Biochemist: The target is a tetratricopeptide repeat protein from Planctomycetota: MPGASEARMTDTSKEHYLRGLALFGEQKHVEAIEEYRKALELEPDDADVLLALATAQMNAGLLDDAVTSGKRVVELDGDDPFGHTSLSMIYMRKGMIEEAEKEQATARMLSWKRELAQNPDAPPPSGAIDVVQ

The starting nanobody, numbered sequentially along its chain, is: EVQLVESGGGLVQAGGSLGLSCSASGLDFAIMRMGWYRQAPGKQREFVARIFSFGMTDYADTVKGRFTISRDNAKNTVYLQMNSLKPEDTAVYYCSSSSGSRPPYWGQGTLVTVSS

In silico complex, binder last:
């Protein structure tokens, strides 16, 4: 059956995501990417799926696509430090060291802000004020 | 009904190691972000570690290099291996589970005491 999809016409975003995660665990990154994209067609603003997509793209060597997906995570949830951590890893893989360090510094500042909201006496993380540009 | 049950807490000497586990039921474990938080006496609950459904991990700076989070989806269980323990690690450790932007589910906690 040429062109047949493994997905059923009524599959939910969760079902596509679960299938993508199984494929990712089998190191079938291109197939995982396809399932993650189908999940995002149904729920476009799911940051968890976007992070999974960026990771699969990075592991597949699709680094420009991974940057696009990682930036989208930051757009949706810019106050969570992990989107910036994810971008830092992708930039490191691309050899873009300055960009990677900038994202890492942002992630550290956001983690400190989260910690202050939970504990106002928390000391700043090492290097948080001394950000590498 | 969602249930998160932590185990493995106890008394350990400084420099020692302890492994925690959290067994989850009533949820689709494979899609959940799993995490560990801790609360020391007189302090607010603080982030320790989390592991995403796709396997990537995130750690608080204070535990990087000493603690390792892992998950076993077949057993619906998340683990926290704690090495090189310090008295400052003394706290009640809570398992958490979340997906999307929904509030997390929490376990009841397990006490870890690190003596000098």

Structural biologist: The structures are predicted, and every verdict on binding is computed from their interfaces rather than measured.

Biochemist: In the binder's CDR1, D28 forms a salt bridge with target K14. I need a binder at least as good as the starting one. Does D28N clear that bar?

Structural biologist: No, it is predicted to fall short. The asparagine only grazes target L18. Losing the charge pairing with nothing in return probably explains it, and we keep the starting design.

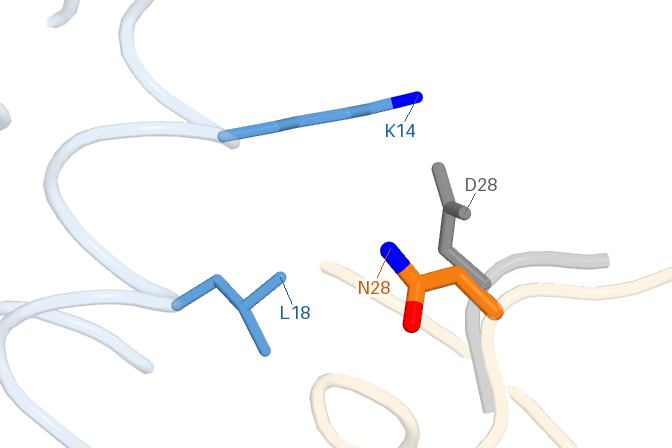
D28N near target K14 and L18, with the old side chain gray, the new one orange and target residues blue. Dashes in these pictures mark polar contacts in a single prediction; a bond that most other predictions lack is treated as absent in the text.

Biochemist: Binder F54, in CDR2, nestles among target F24, L51, A52 and T55. Does F54Y improve, impair or maintain binding?

Structural biologist: It likely impairs it, by the prediction, so F54 stays. Tyrosine keeps the same neighbors, but its hydroxyl may be poorly accommodated in this largely nonpolar pocket.

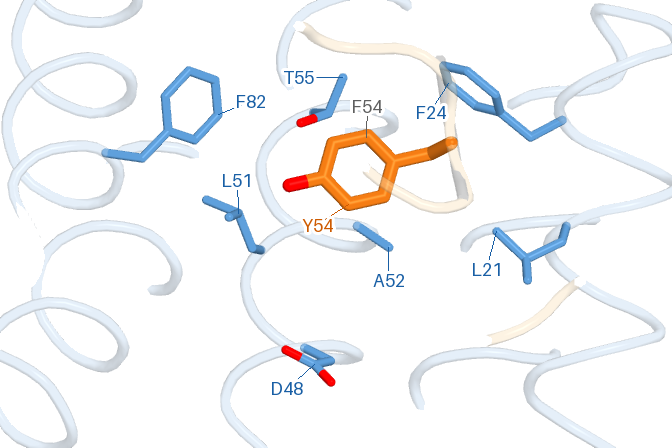
F54Y among target F24, L51, A52 and T55.

Biochemist: Nearby, binder F52 lies against target L51 and F82. Is the binder worse after F52T?

Structural biologist: No, it is predicted to bind better, and this becomes the working design. Threonine keeps only the F82 contact, and the binder shifts. Its R33, already paired with target D48, now reaches D80 and F82, while its R50 loses a salt bridge to D80. The smaller side chain may make room for that arrangement.

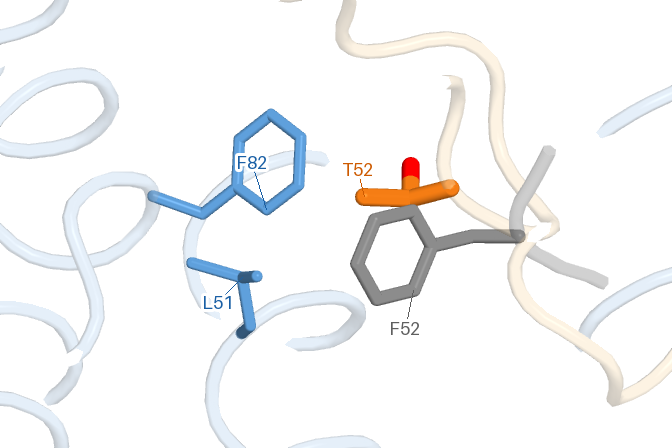
F52T beside target L51 and F82.

Biochemist: Binder S53, also in CDR2, hydrogen-bonds to target Y17 and touches L21. Would binding be better or worse after S53D?

Structural biologist: Worse, in the prediction, so serine stays. Aspartate keeps the bond to Y17 but loses L21. A charge may be unwelcome beside that hydrophobic surface.

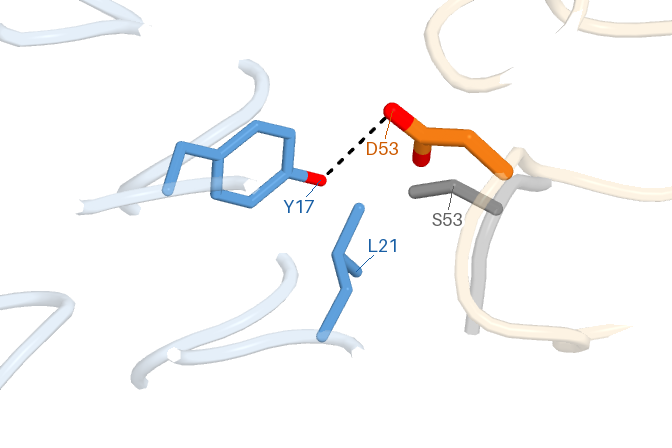
S53D beside target Y17 and L21.

Biochemist: Binder A30, in CDR1, brushes target L18 and L21, while M56, in CDR2, rests on target F82 and S86. Does A30V with M56T at least match the working design?

Structural biologist: No, the pair is predicted to fall far short and is dropped. Valine sits more fully against both leucines, but threonine loses S86. Shortening the methionine may hurt, though I can't separate the two changes.

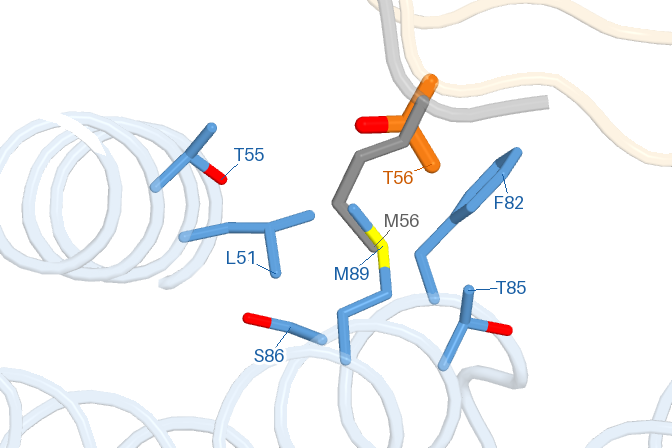
M56T near target F82 and S86.

Biochemist: With T52 in place, binder F54 also touches target L21. How would you estimate F54Y in this setting?

Structural biologist: It is predicted to impair binding greatly, so F54 remains. The ring keeps its neighbors, but the binder shifts and its R50 loses a hydrogen bond to target S111. Again, the pocket seems ill suited to the added hydroxyl.

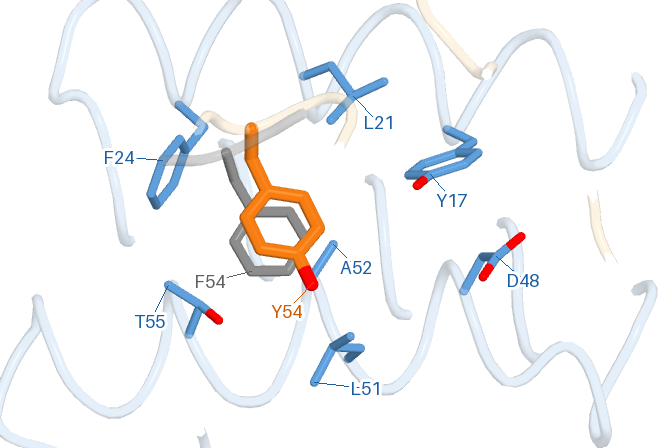
F54Y among target L21, F24, L51, A52 and T55.

Biochemist: Back to binder S53, against target Y17 and L21. Does S53M make a worse binder?

Structural biologist: Yes, predicted binding is far worse, and we keep serine. No reliable binding arrangement emerges, so I can't describe new contacts. Since aspartate also fares worse, the site may have room only for something small.

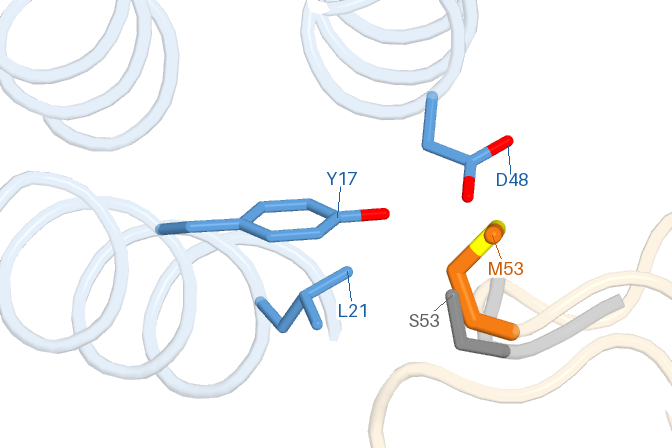
S53M near target Y17, L21 and D48.

Biochemist: Would M56I alone be better or worse, at the binder's contact with target F82 and S86?

Structural biologist: Worse, according to the model, so methionine stays. Like threonine, isoleucine holds F82 but loses S86. Both branch close to the backbone and may lack methionine's flexible reach.

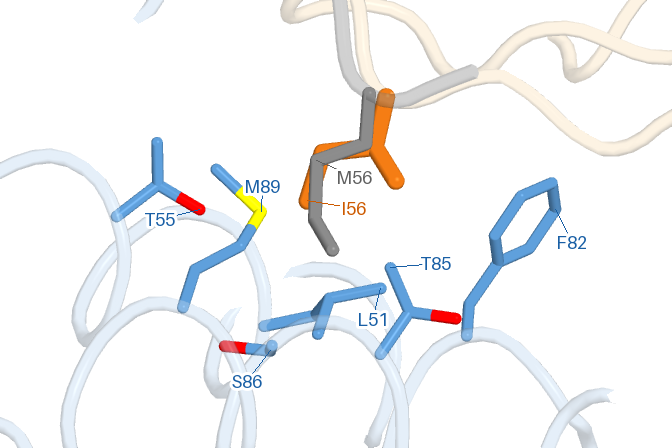
M56I near target F82 and S86.

Biochemist: F54Q changes the binder's ring in the pocket around target F24, and D58G removes a CDR2 side chain touching target F82. Is that variant as good as the working design?

Structural biologist: No, it is predicted to be far worse, and neither change is kept. Glutamine loses target L21 and L51, and glycine makes no lasting contact. Both thin out the packing, so either could be responsible.

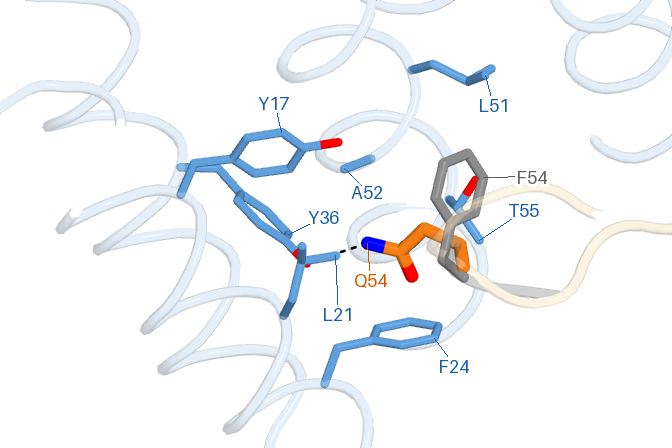
F54Q among target L21, F24, L51, A52 and T55.

Biochemist: Next come D28I and S99Y. Binder D28 pairs with target K14, while S99, in CDR3, has no consistent partner. Do they improve, impair or maintain binding?

Structural biologist: They are predicted to improve it, and both enter the working design. Isoleucine trades the salt bridge for contact with target L18. Tyrosine lies against target K14, Y17, D46 and D48, and hydrogen-bonds to D46. That new patch plausibly helps, though the changes arrive together.

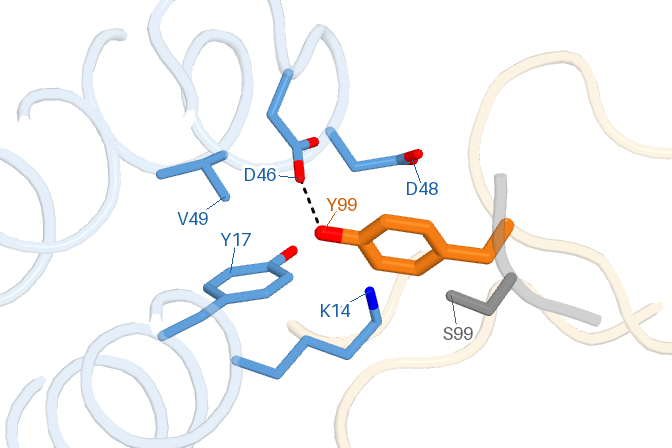
S99Y beside target K14, Y17, D46 and D48.

Biochemist: Suppose binder Y99, spanning that patch, changes through Y99I. Is the binder worse?

Structural biologist: Yes, it is predicted to bind worse, so tyrosine stays. Isoleucine merely skims target D48. With I28 unchanged, this suggests that the tyrosine itself contributes, and that hydrophobicity alone is insufficient.

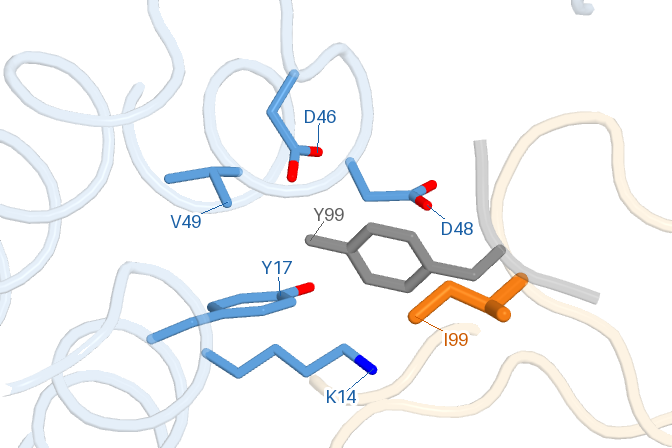
Y99I near target K14, Y17, D46 and D48.

Biochemist: Y99N replaces the binder's hydrogen-bonding partner for target D46 with another polar group. Better or worse?

Structural biologist: Far worse in the prediction, and Y99 remains. Asparagine also hardly reaches target D48, and the bond to D46 disappears. It seems too short to do the job of the ring and its hydroxyl.

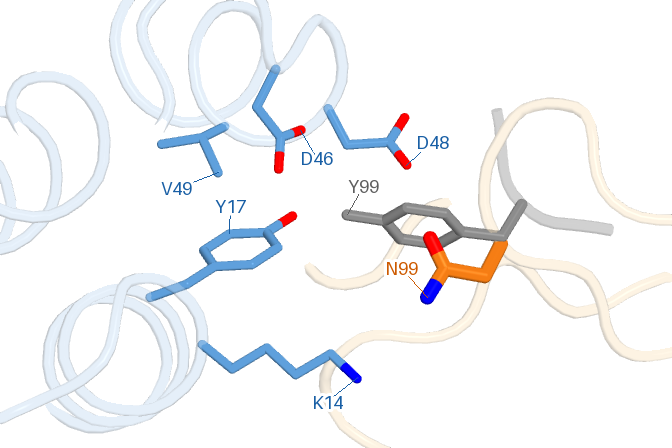
Y99N near target K14, Y17, D46 and D48.

Biochemist: Binder M32, in CDR1, makes no regular contact with the target. Does M32E measure up to the working design?

Structural biologist: Yes, it is predicted to surpass it, and we carry it forward. Glutamate has no steady partner either. Elsewhere, binder framework residues E46 and F47 gain contacts with target Q118, and F47 with R114, while other contacts there are lost. The effect may be indirect; the contacts don't explain it.

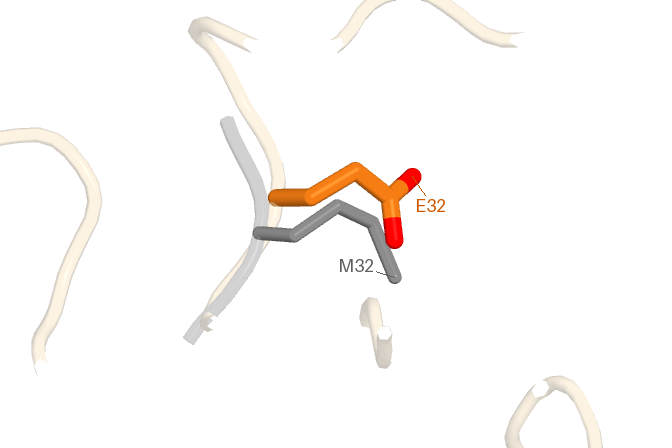
M32E, with no target residue close enough to be drawn.

Biochemist: Binder I31, in CDR1, touches target K14, Y17 and L18, and F54 fills the pocket around target F24. What is your estimate for I31F with F54T?

Structural biologist: The prediction is impaired binding, so both are set aside. The new phenylalanine adds target L21, but threonine keeps only F24 and A52. An underfilled pocket is a plausible cause, though neither change is isolated.

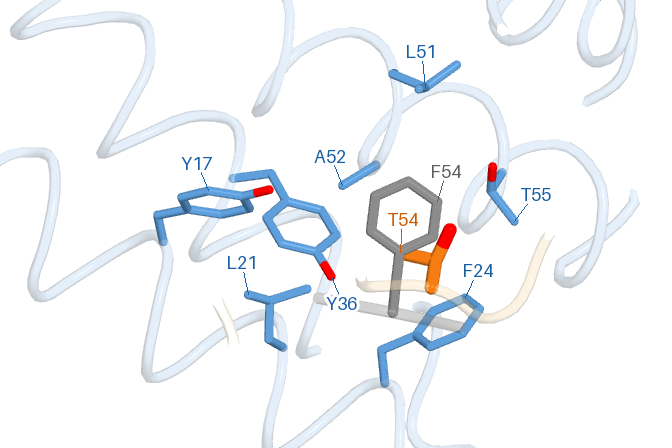
F54T among target L21, F24, L51, A52 and T55.

Biochemist: Binder D58 touches target F82 and now pairs with R114. In CDR3, the backbone of binder G100 hydrogen-bonds to target D48. Is the binder worse with D58T and G100R?

Structural biologist: Yes, far worse by the prediction, and neither is kept. Threonine holds F82 but loses the salt bridge. Arginine pairs with target D46, yet the backbone bond to D48 goes, as does binder Y99's contact there. The new charge pair apparently can't offset the combined losses.

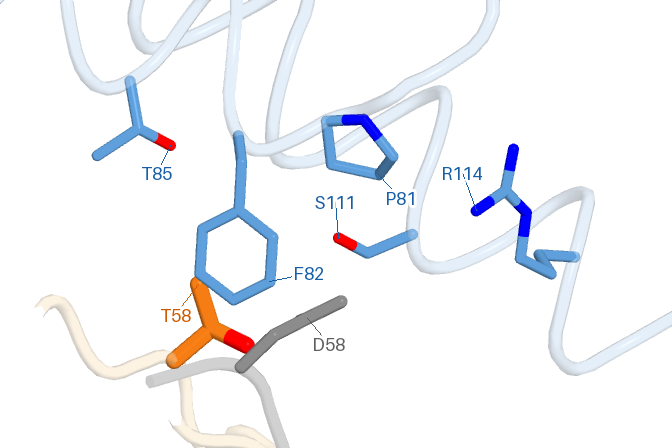
D58T near target F82 and R114.

Biochemist: Binder R33, in CDR1, bridges target D48 and D80 and touches F82, while Y99 covers the patch around target D46. Would R33Y with Y99I bind better or worse?

Structural biologist: Far worse, as modelled, so the working design stands. The binder finds no dependable placement. Y99I was unfavorable alone, and removing the positive charge between the target's aspartates probably compounds that.

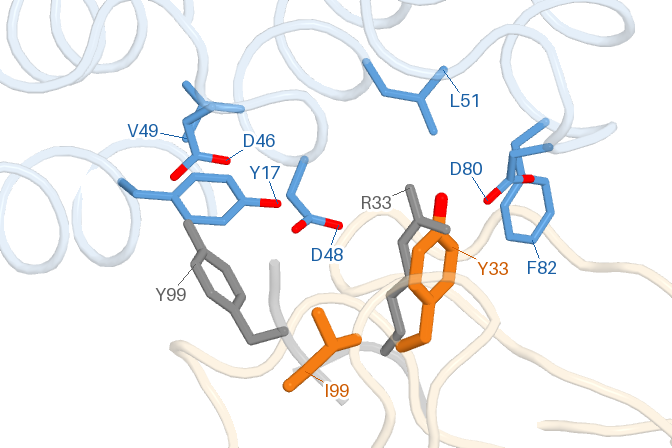
R33Y and Y99I laid onto the earlier design's pose, near target D46, D48, D80 and F82.

Biochemist: Y99E swaps the binder's ring beside target K14, Y17, D46 and D48 for an acid. Does it hold its own against the working design?

Structural biologist: No, it is predicted to fall short, and tyrosine stays. Glutamate loses those contacts and puts a negative charge near target D48. Repulsion may add to the cost of losing the ring.

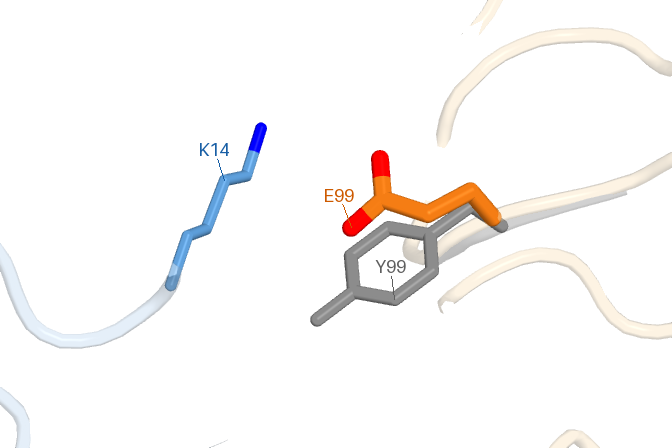
Y99E near target K14, with the old binder laid onto the new pose.

Biochemist: Binder I31 leans on target K14, Y17 and L18. Does I31L improve, impair or maintain binding?

Structural biologist: It is expected to impair it, so I31 stays. Leucine touches the same residues, but the binder shifts and its framework loses contacts with target R114 and Q118. The different branching may alter how the whole nanobody sits.

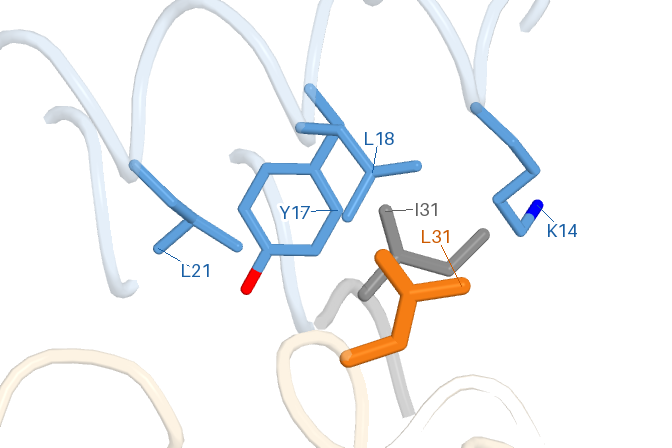
I31L beside target K14, Y17 and L18.

Biochemist: Which design is best overall?

Structural biologist: The one carrying D28I, M32E, F52T and S99Y, which has a confidently modelled interface and is predicted to bind far better than the start: EVQLVESGGGLVQAGGSLGLSCSASGLIFAIERMGWYRQAPGKQREFVARITSFGMTDYADTVKGRFTISRDNAKNTVYLQMNSLKPEDTAVYYCSSSYGSRPPYWGQGTLVTVSS

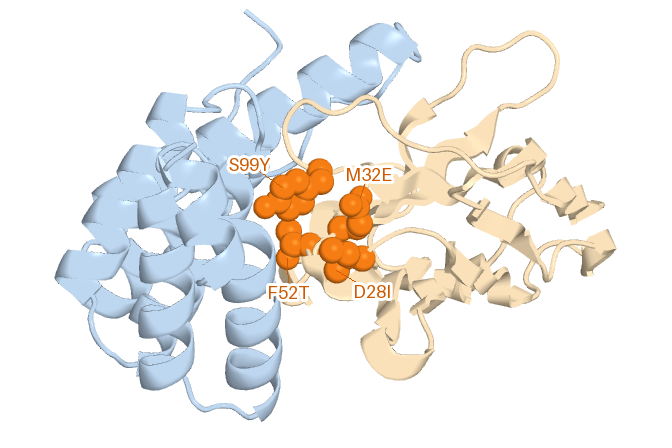
The final complex, with the target pale blue, the binder pale orange and the side chains that differ from the start as orange spheres.

Biochemist: What does this target want from a binder?

Structural biologist: The predictions favor phenylalanine at binder position 54, in the pocket of target L21, F24, L51, A52 and T55. Around it they favor a small serine at 53 bonding to target Y17, threonine over phenylalanine at 52, and a flexible methionine at 56 reaching target F82 and S86. Binder I31 suits the surface around target L18, and Y99 offers both a ring and a hydrogen bond to target D46.

The favored design also has binder R33 between target D48 and D80, D58 paired with target R114, and G100 bonding to target D48 through its backbone. These are only changed in pairs, so their individual worth is less certain, as is that of I28. Binder E32 is favored for unclear reasons.

The predictions argue against polar side chains at 54, larger ones at 53, early branching at 56, leucine at 31, and shorter or acidic replacements for the tyrosine at 99.